User: The target is bacterial hypoxanthine phosphoribosyltransferase.

Target sequence: MQQDIERILIDRHTIANRVRELAEQITADFHEKDELPEITIVPILTGSFMFVADLIRDLPLRMQIRLISVSSYPGTSTTAQKAKVGSDLDDLPASLAGSHVLLVDDILDSGQTIKLVSEILSAKNPESLKTCVLLRKQREAAMQQPVDYVAFDIPDEFVVGYGLDYDDYYRNLPDIVVLKPDVVSESQEG

Starting minibinder: SEYERQRAFLREARAAIDAKPSTEAELLLDLLEVGLDNPRSVFSFDIKQARKVFVKFGILKPQ

Modelled complex:
Amino acid sequence: MQQDIERILIDRHTIANRVRELAEQITADFHEKDELPEITIVPILTGSFMFVADLIRDLPLRMQIRLISVSSYPGTSTTAQKAKVGSDLDDLPASLAGSHVLLVDDILDSGQTIKLVSEILSAKNPESLKTCVLLRKQREAAMQQPVDYVAFDIPDEFVVGYGLDYDDYYRNLPDIVVLKPDVVSESQEG
Amino acid sequence: SEYERQRAFLREARAAIDAKPSTEAELLLDLLEVGLDNPRSVFSFDIKQARKVFVKFGILKPQ
């Protein structure tokens, strides 16, 4: 597995420090409200789960988590993607009135999934909706998508580790890494 | 209590995952356990909603 790694992009200690810093920022923002409300965390994709677990360890807040079965839908039509995402979100209440929602995703690349999920969540009338991503790629589509919290801005490279996978591999790596090019290109054909 | 019911749900999910392990299932379970085990916060989840998701992920059977 380490032989497949070209380089460590963000090591585990940098991740831990940034997650703590981000949790402090989120906590401070919620304290600006006159009463400390319950934060409802909605994680997208399995890729965000390690990030969310570390984030909630550092959030000294009243929290509810609402699990969803949404995953990324690259390469499908917008209509089909919207229908699939809507169906996957049927596990949520019809109304989120009174809820302060934090939508969390692992990587903002095209922005399509977070945009669609945000639209559906907004239609449920939450008291507030904030978005948080672990990684934002430095590309036009990602930089144009509104996001309230970004842990790291990264180059437009393919990355794995810390919950991010390639064909369900590398997810458990503690660092965020760039894979060697031959690993990525060859596995698609095999 | 609600906490006791949440713990019972997590024990059920753990047993199912031990019988048919997967990385995705482990991460889902770990997330809920981390939240409930954290003494610095008040954490909750809706058991019925969580069960529906665990069924969709193939971890638990429909009731």

All structures and binding effects here are predictions from modelled interfaces, not measurements.

Binder L31 packs against target F49, V52, A53 and I65. Classify the predicted effect of L31Y on binding as increased, decreased or unchanged.

Reply: Decreased. Tyrosine keeps those contacts and adds target P43 and I56, but the binder's L32 and F43 lose some packing. The ring probably crowds this hydrophobic patch. The starting design remains the current lead.

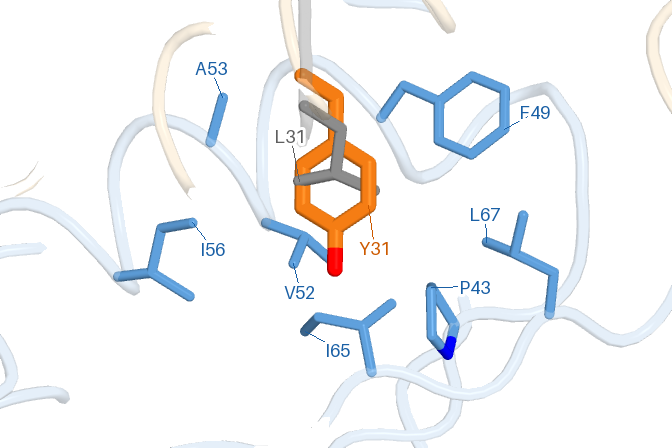
L31Y, with the old side chain gray, the new one orange, and target residues including F49, V52 and I65 blue. The close-ups each come from a single predicted structure, whose polar contacts are dashed; some don't hold up in repeat predictions, and the text doesn't count them.

User: Binder L32 rests on target L67. Should L32K be considered a predicted downgrade?

Reply: Yes, a large one. The mutant has no reliable bound arrangement, so its contacts are unknown. A charge may be poorly tolerated beside this nonpolar surface.

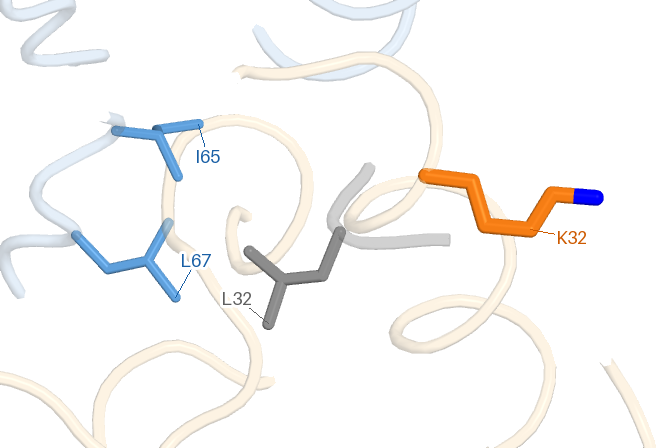
L32K laid onto the earlier design's pose, near target I65 and L67.

User: Binder F57 grazes target T46. Is predicted binding gained or reduced with F57R?

Reply: Neither; it's about the same. Arginine lies against target L45, while binder R40 loses its salt bridge to target D58. These may offset each other, and F57 stays.

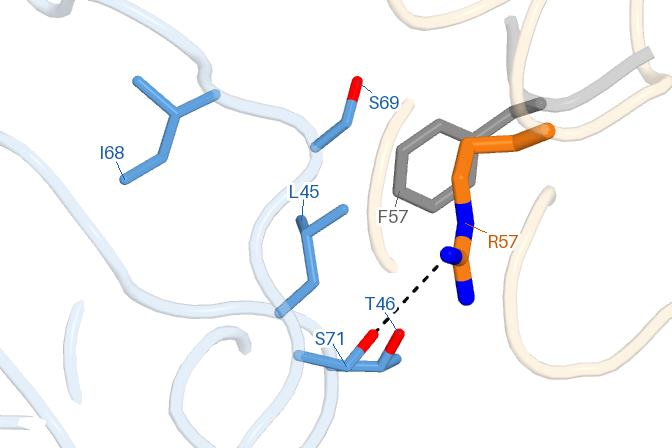
F57R beside target L45 and T46.

User: Binder F45, in a loop, only brushes target I65. Does modelled binding survive F45W intact?

Reply: No, it weakens sharply, and the mutant cannot be placed with confidence. So light a contact doesn't explain this, though the larger ring might distort the loop next to the binder's strand.

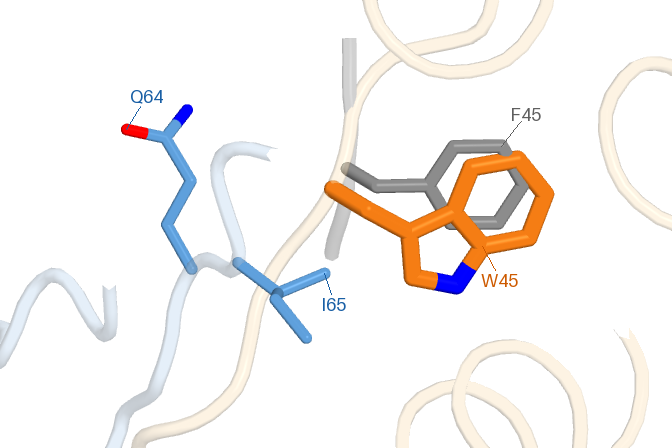
F45W laid onto the earlier design's pose, near target Q64 and I65.

User: Binder K56, on helix 3, touches target S69 and forms a salt bridge with target D91. How would K56E change the interaction?

Reply: It is predicted to strengthen it. Glutamate gives up both contacts and only skims target K84. A negative charge may suit that lysine's surroundings, but the contacts don't clearly account for the gain. This mutant becomes the current lead.

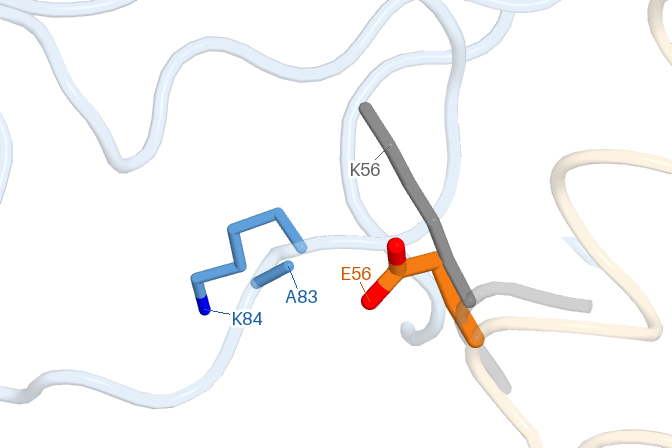
K56E near target A83 and K84, with the old binder laid onto the new pose.

User: Binder S44, in the strand, makes backbone hydrogen bonds with target M63 and I65. Is predicted binding increased, decreased or unchanged by S44T?

Reply: Essentially unchanged, so serine stays. Threonine keeps the bonds and also touches target Q64. Strands pair through their backbones, which is probably why an extra methyl matters little.

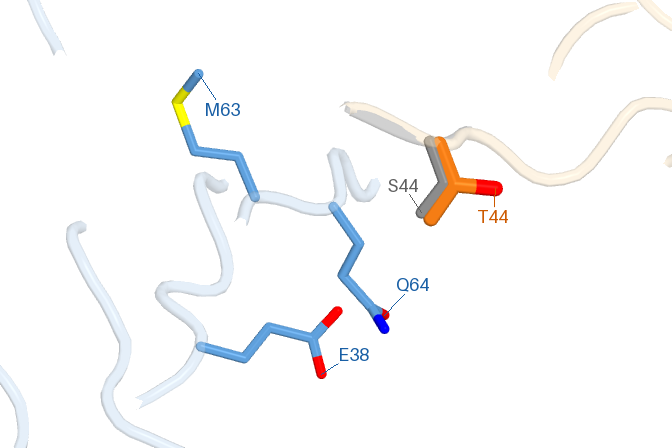
S44T beside target E38, M63 and Q64.

User: Binder V34, on helix 2, sits against target I56 and R57. Is V34A expected to be a downgrade from the current lead?

Reply: No, an upgrade. Alanine retains both neighbors and adds target A53. Binder D30 gains a salt bridge to target R57, and binder N38 bonds to the backbone of target L59, though binder R40 loses its bridge to target D58. A smaller side chain may let the helix settle closer. The current lead is now V34A/K56E.

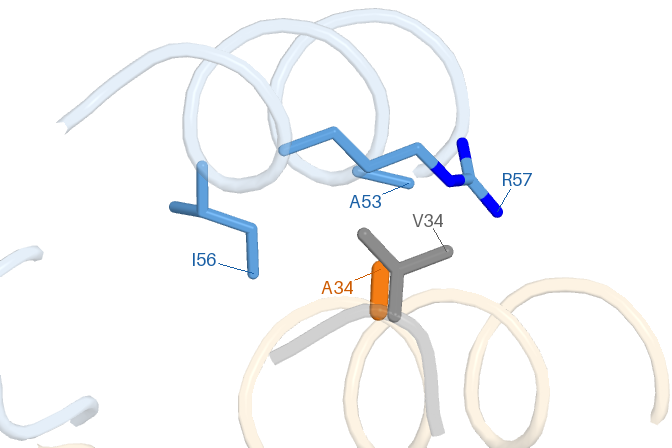
V34A against target A53, I56 and R57.

User: Binder R40 touches target P60, binder V42 contacts target R62 and pairs with M63's backbone, and binder D46 grazes target I65 and R66. Is computed binding gained or reduced with R40G/V42I/D46E?

Reply: Reduced. Isoleucine adds a backbone bond to target L61 and glutamate forms a salt bridge with target R66, but glycine scarcely reaches target P60 and L61. Glycine may loosen the loop, although no single change can be blamed.

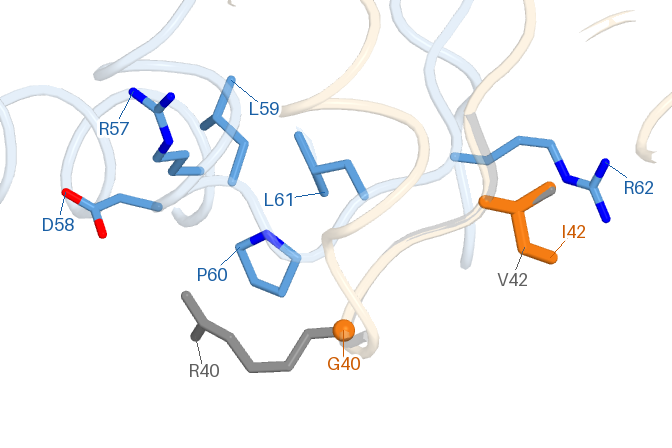
V42I and R40G near target P60, L61 and R62.

User: Binder L28 nestles against target F49 and L67. Does predicted binding survive L28A intact?

Reply: No, it weakens. Alanine still meets target F49 but falls short of L67. Leucine's length is probably needed to cover both hydrophobic residues.

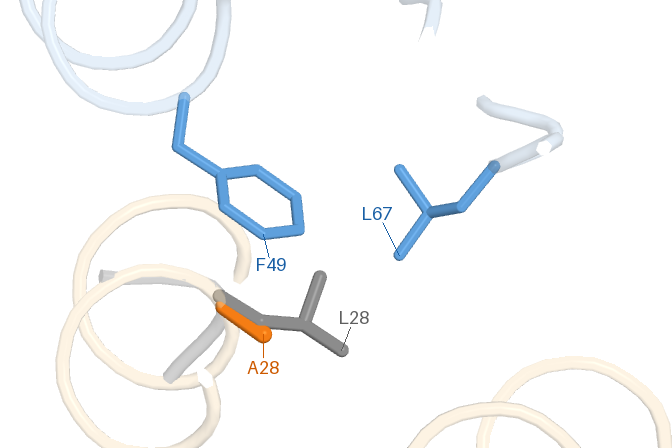
L28A beside target F49 and L67.

User: Binder G35, on helix 2, hardly contacts target I56. How would G35I change the interaction?

Reply: It is expected to weaken it. Isoleucine packs against target I56, M63 and I65, but binder D30 loses its salt bridge and binder L31 and A34 lose some packing. The added bulk seems to wedge the helix away.

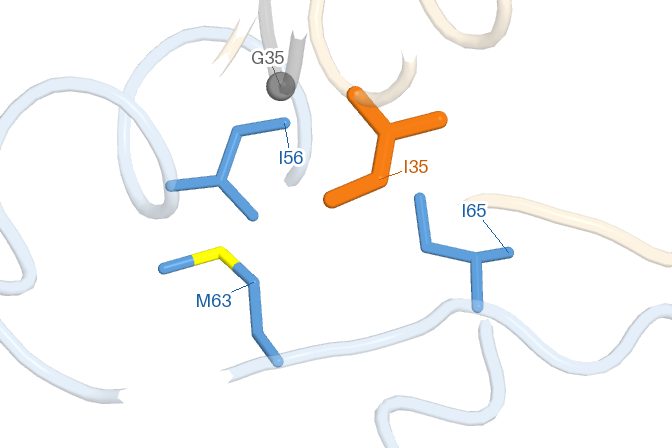
G35I against target I56, M63 and I65.

User: In the current lead, binder S44 still pairs with target M63 and I65. Classify the predicted effect of S44T in this background.

Reply: Binding is again about unchanged, and serine stays. The backbone bonds persist, and the added contact with target Q64 appears to contribute little.

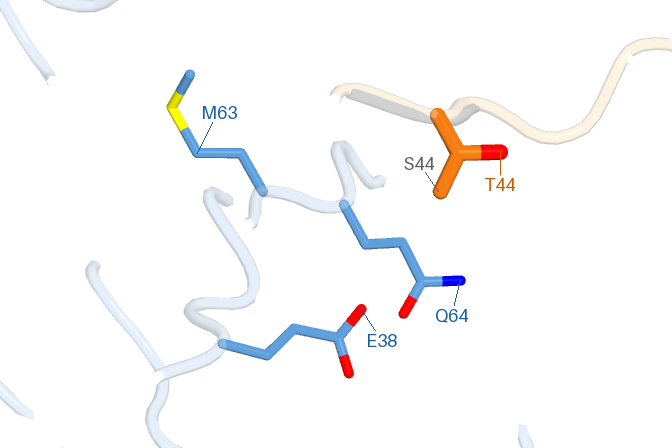
S44T near target M63 and Q64.

User: Binder I59, in a loop, has no consistent target contact. Should I59A count as a predicted downgrade?

Reply: No, essentially a lateral move, and it isn't kept. Alanine makes no steady contact either, suggesting that this position lies outside the interface.

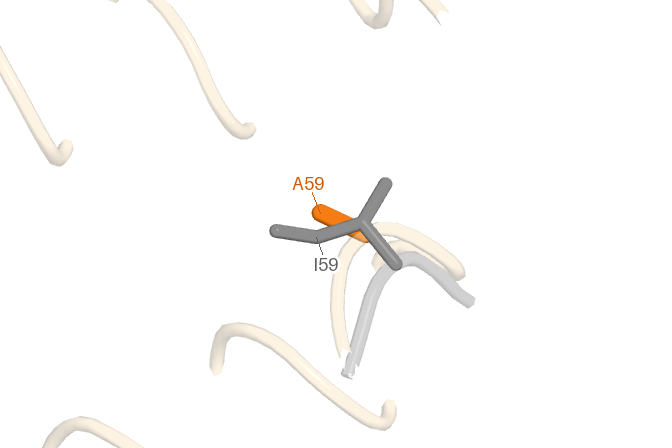
I59A, with no target residue close enough to be drawn.

User: Binder E24 touches target T46 and R171 and sits near the like charge of target D168. Is modelled binding gained or reduced with E24R?

Reply: Neither, so E24 stays. Arginine keeps those contacts and forms a salt bridge with target D168. Having the target's positive R171 alongside may cancel that benefit.

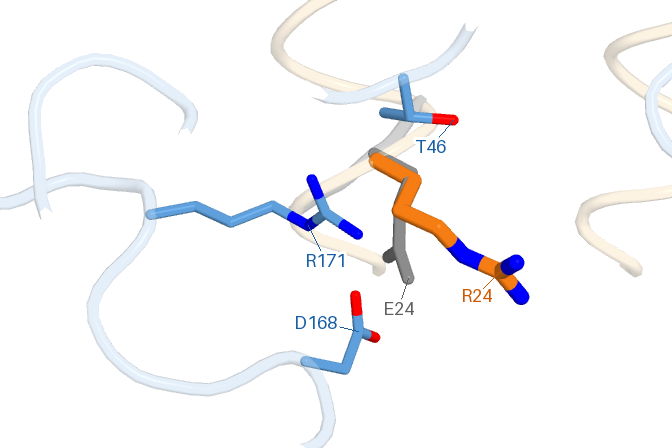
E24R among target T46, D168 and R171.

User: Binder L31 now contacts target F49, V52, A53, I56 and I65. Is binding expected to survive L31F intact?

Reply: No, it weakens greatly, even though phenylalanine keeps those neighbors and reaches target P43. As with tyrosine, the ring is probably too bulky. The contacts don't explain why this loss is larger.

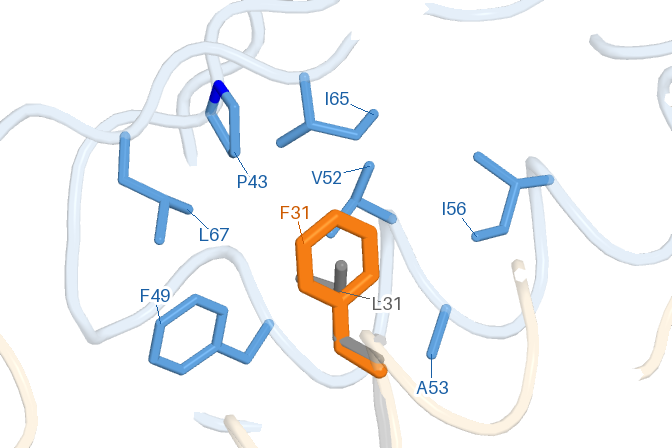
L31F among target P43, F49, V52, A53, I56 and I65.

User: Binder T23 leans on target R171, binder L31 occupies that same hydrophobic patch, and binder S44 pairs with the target's strand. How would T23I/L31V/S44T change the interaction?

Reply: It is predicted to strengthen it. Isoleucine reaches target N172 as well as R171, valine touches just target F49, V52 and A53, and threonine preserves the backbone bonds. Since S44T alone is neutral, added packing at 23 or less crowding at 31 is the likelier cause, but neither is isolated. All three changes join the current lead.

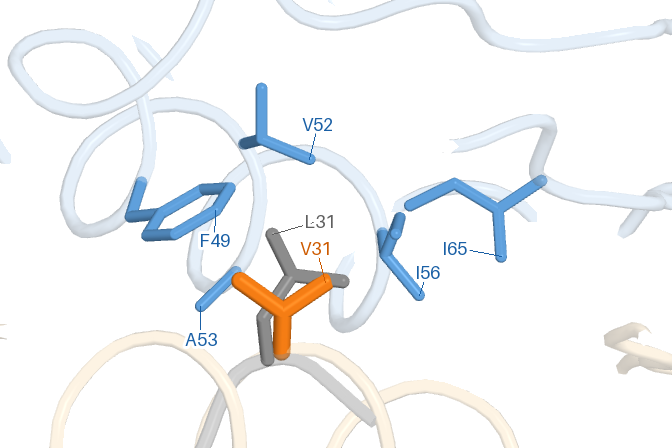
L31V near target F49, V52 and A53.

User: Binder I23 contacts target R171 and N172, and binder L32 brushes target I65. Binder Q49 lies against target R66 and L67, bonding to the latter's backbone. Classify predicted binding with I23N/L32A/Q49V as increased, decreased or unchanged.

Reply: Greatly decreased, with no dependable placement on the target. The mutant gives up hydrophobic bulk at 23 and 32 and a hydrogen-bonding side chain at 49. Any of these losses could be responsible.

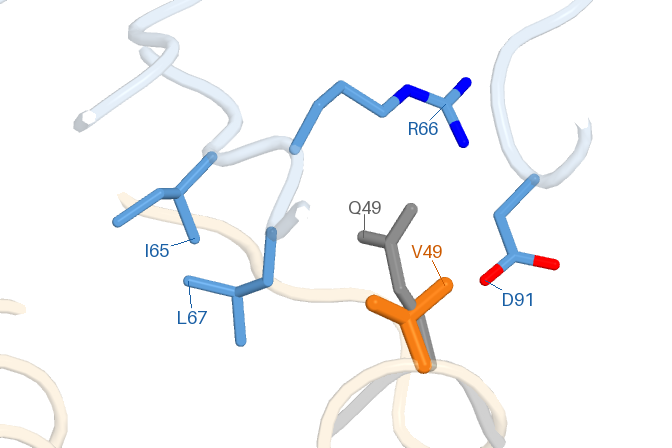
Q49V laid onto the earlier design's pose, near target R66 and L67.

User: With binder Q49 making those same contacts, is Q49E a predicted downgrade from the current lead?

Reply: No, roughly a lateral move, so Q49 stays. Glutamate keeps the bond to target L67's backbone and adds a salt bridge to target R66. Lost packing against target L67 may offset that gain.

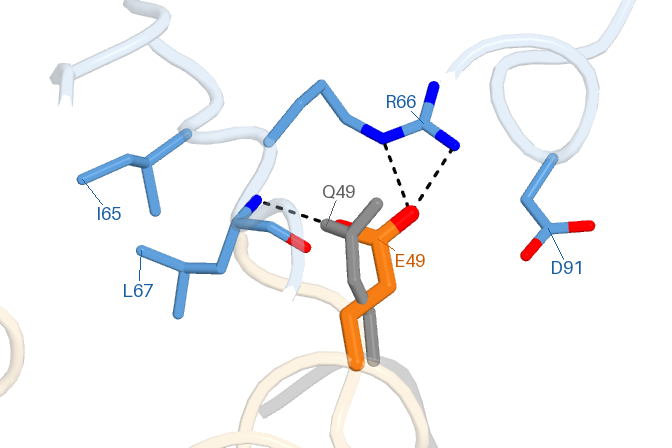
Q49E near target R66, L67 and D91.

User: Which design is best overall, and what does this target want from a binder?

Reply: The best carries T23I/L31V/V34A/S44T/K56E. It is predicted to bind far better than the start, with a confidently modelled interface.

Final sequence: SEYERQRAFLREARAAIDAKPSIEAELLLDVLEAGLDNPRSVFTFDIKQARKVFVEFGILKPQ

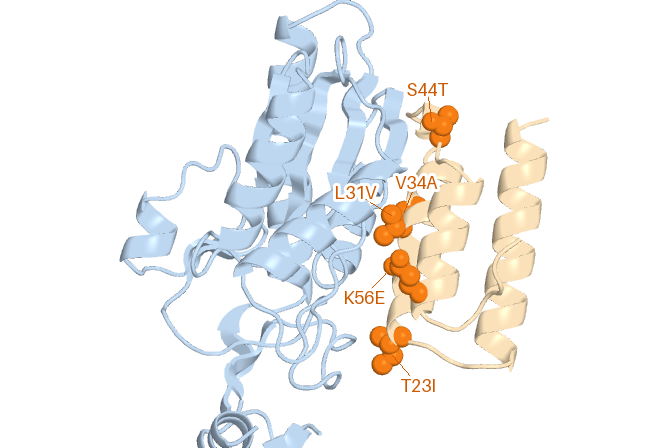
The whole final complex, with the target pale blue, the binder pale orange and the changed side chains as orange spheres.

The predictions favor a closely fitting hydrophobic face on helix 2, where binder L27, L28, V31 and A34 cover the target surface around F49, A53 and L67. Position 28 benefits from leucine's reach, 31 suits a modest aliphatic side chain, and 34 and 35 do best small.

Alongside it, binder positions 42 and 44 pair with the backbone of target M63 and I65, with serine or threonine serving equally at 44, while binder F43 covers target I56, M63 and I65. Around this core, binder I23 meets target R171 and N172, binder D30 pairs with target R57, and binder N38 and Q49 bond to the target's backbone. Glutamate is favored over lysine at binder position 56.

The predictions argue against aromatic rings at binder position 31, lysine at 32, bulk at 35 and tryptophan at 45. New salt bridges at 24 and 49 bring no clear gain, so side chains that fit appear to matter more than added contacts.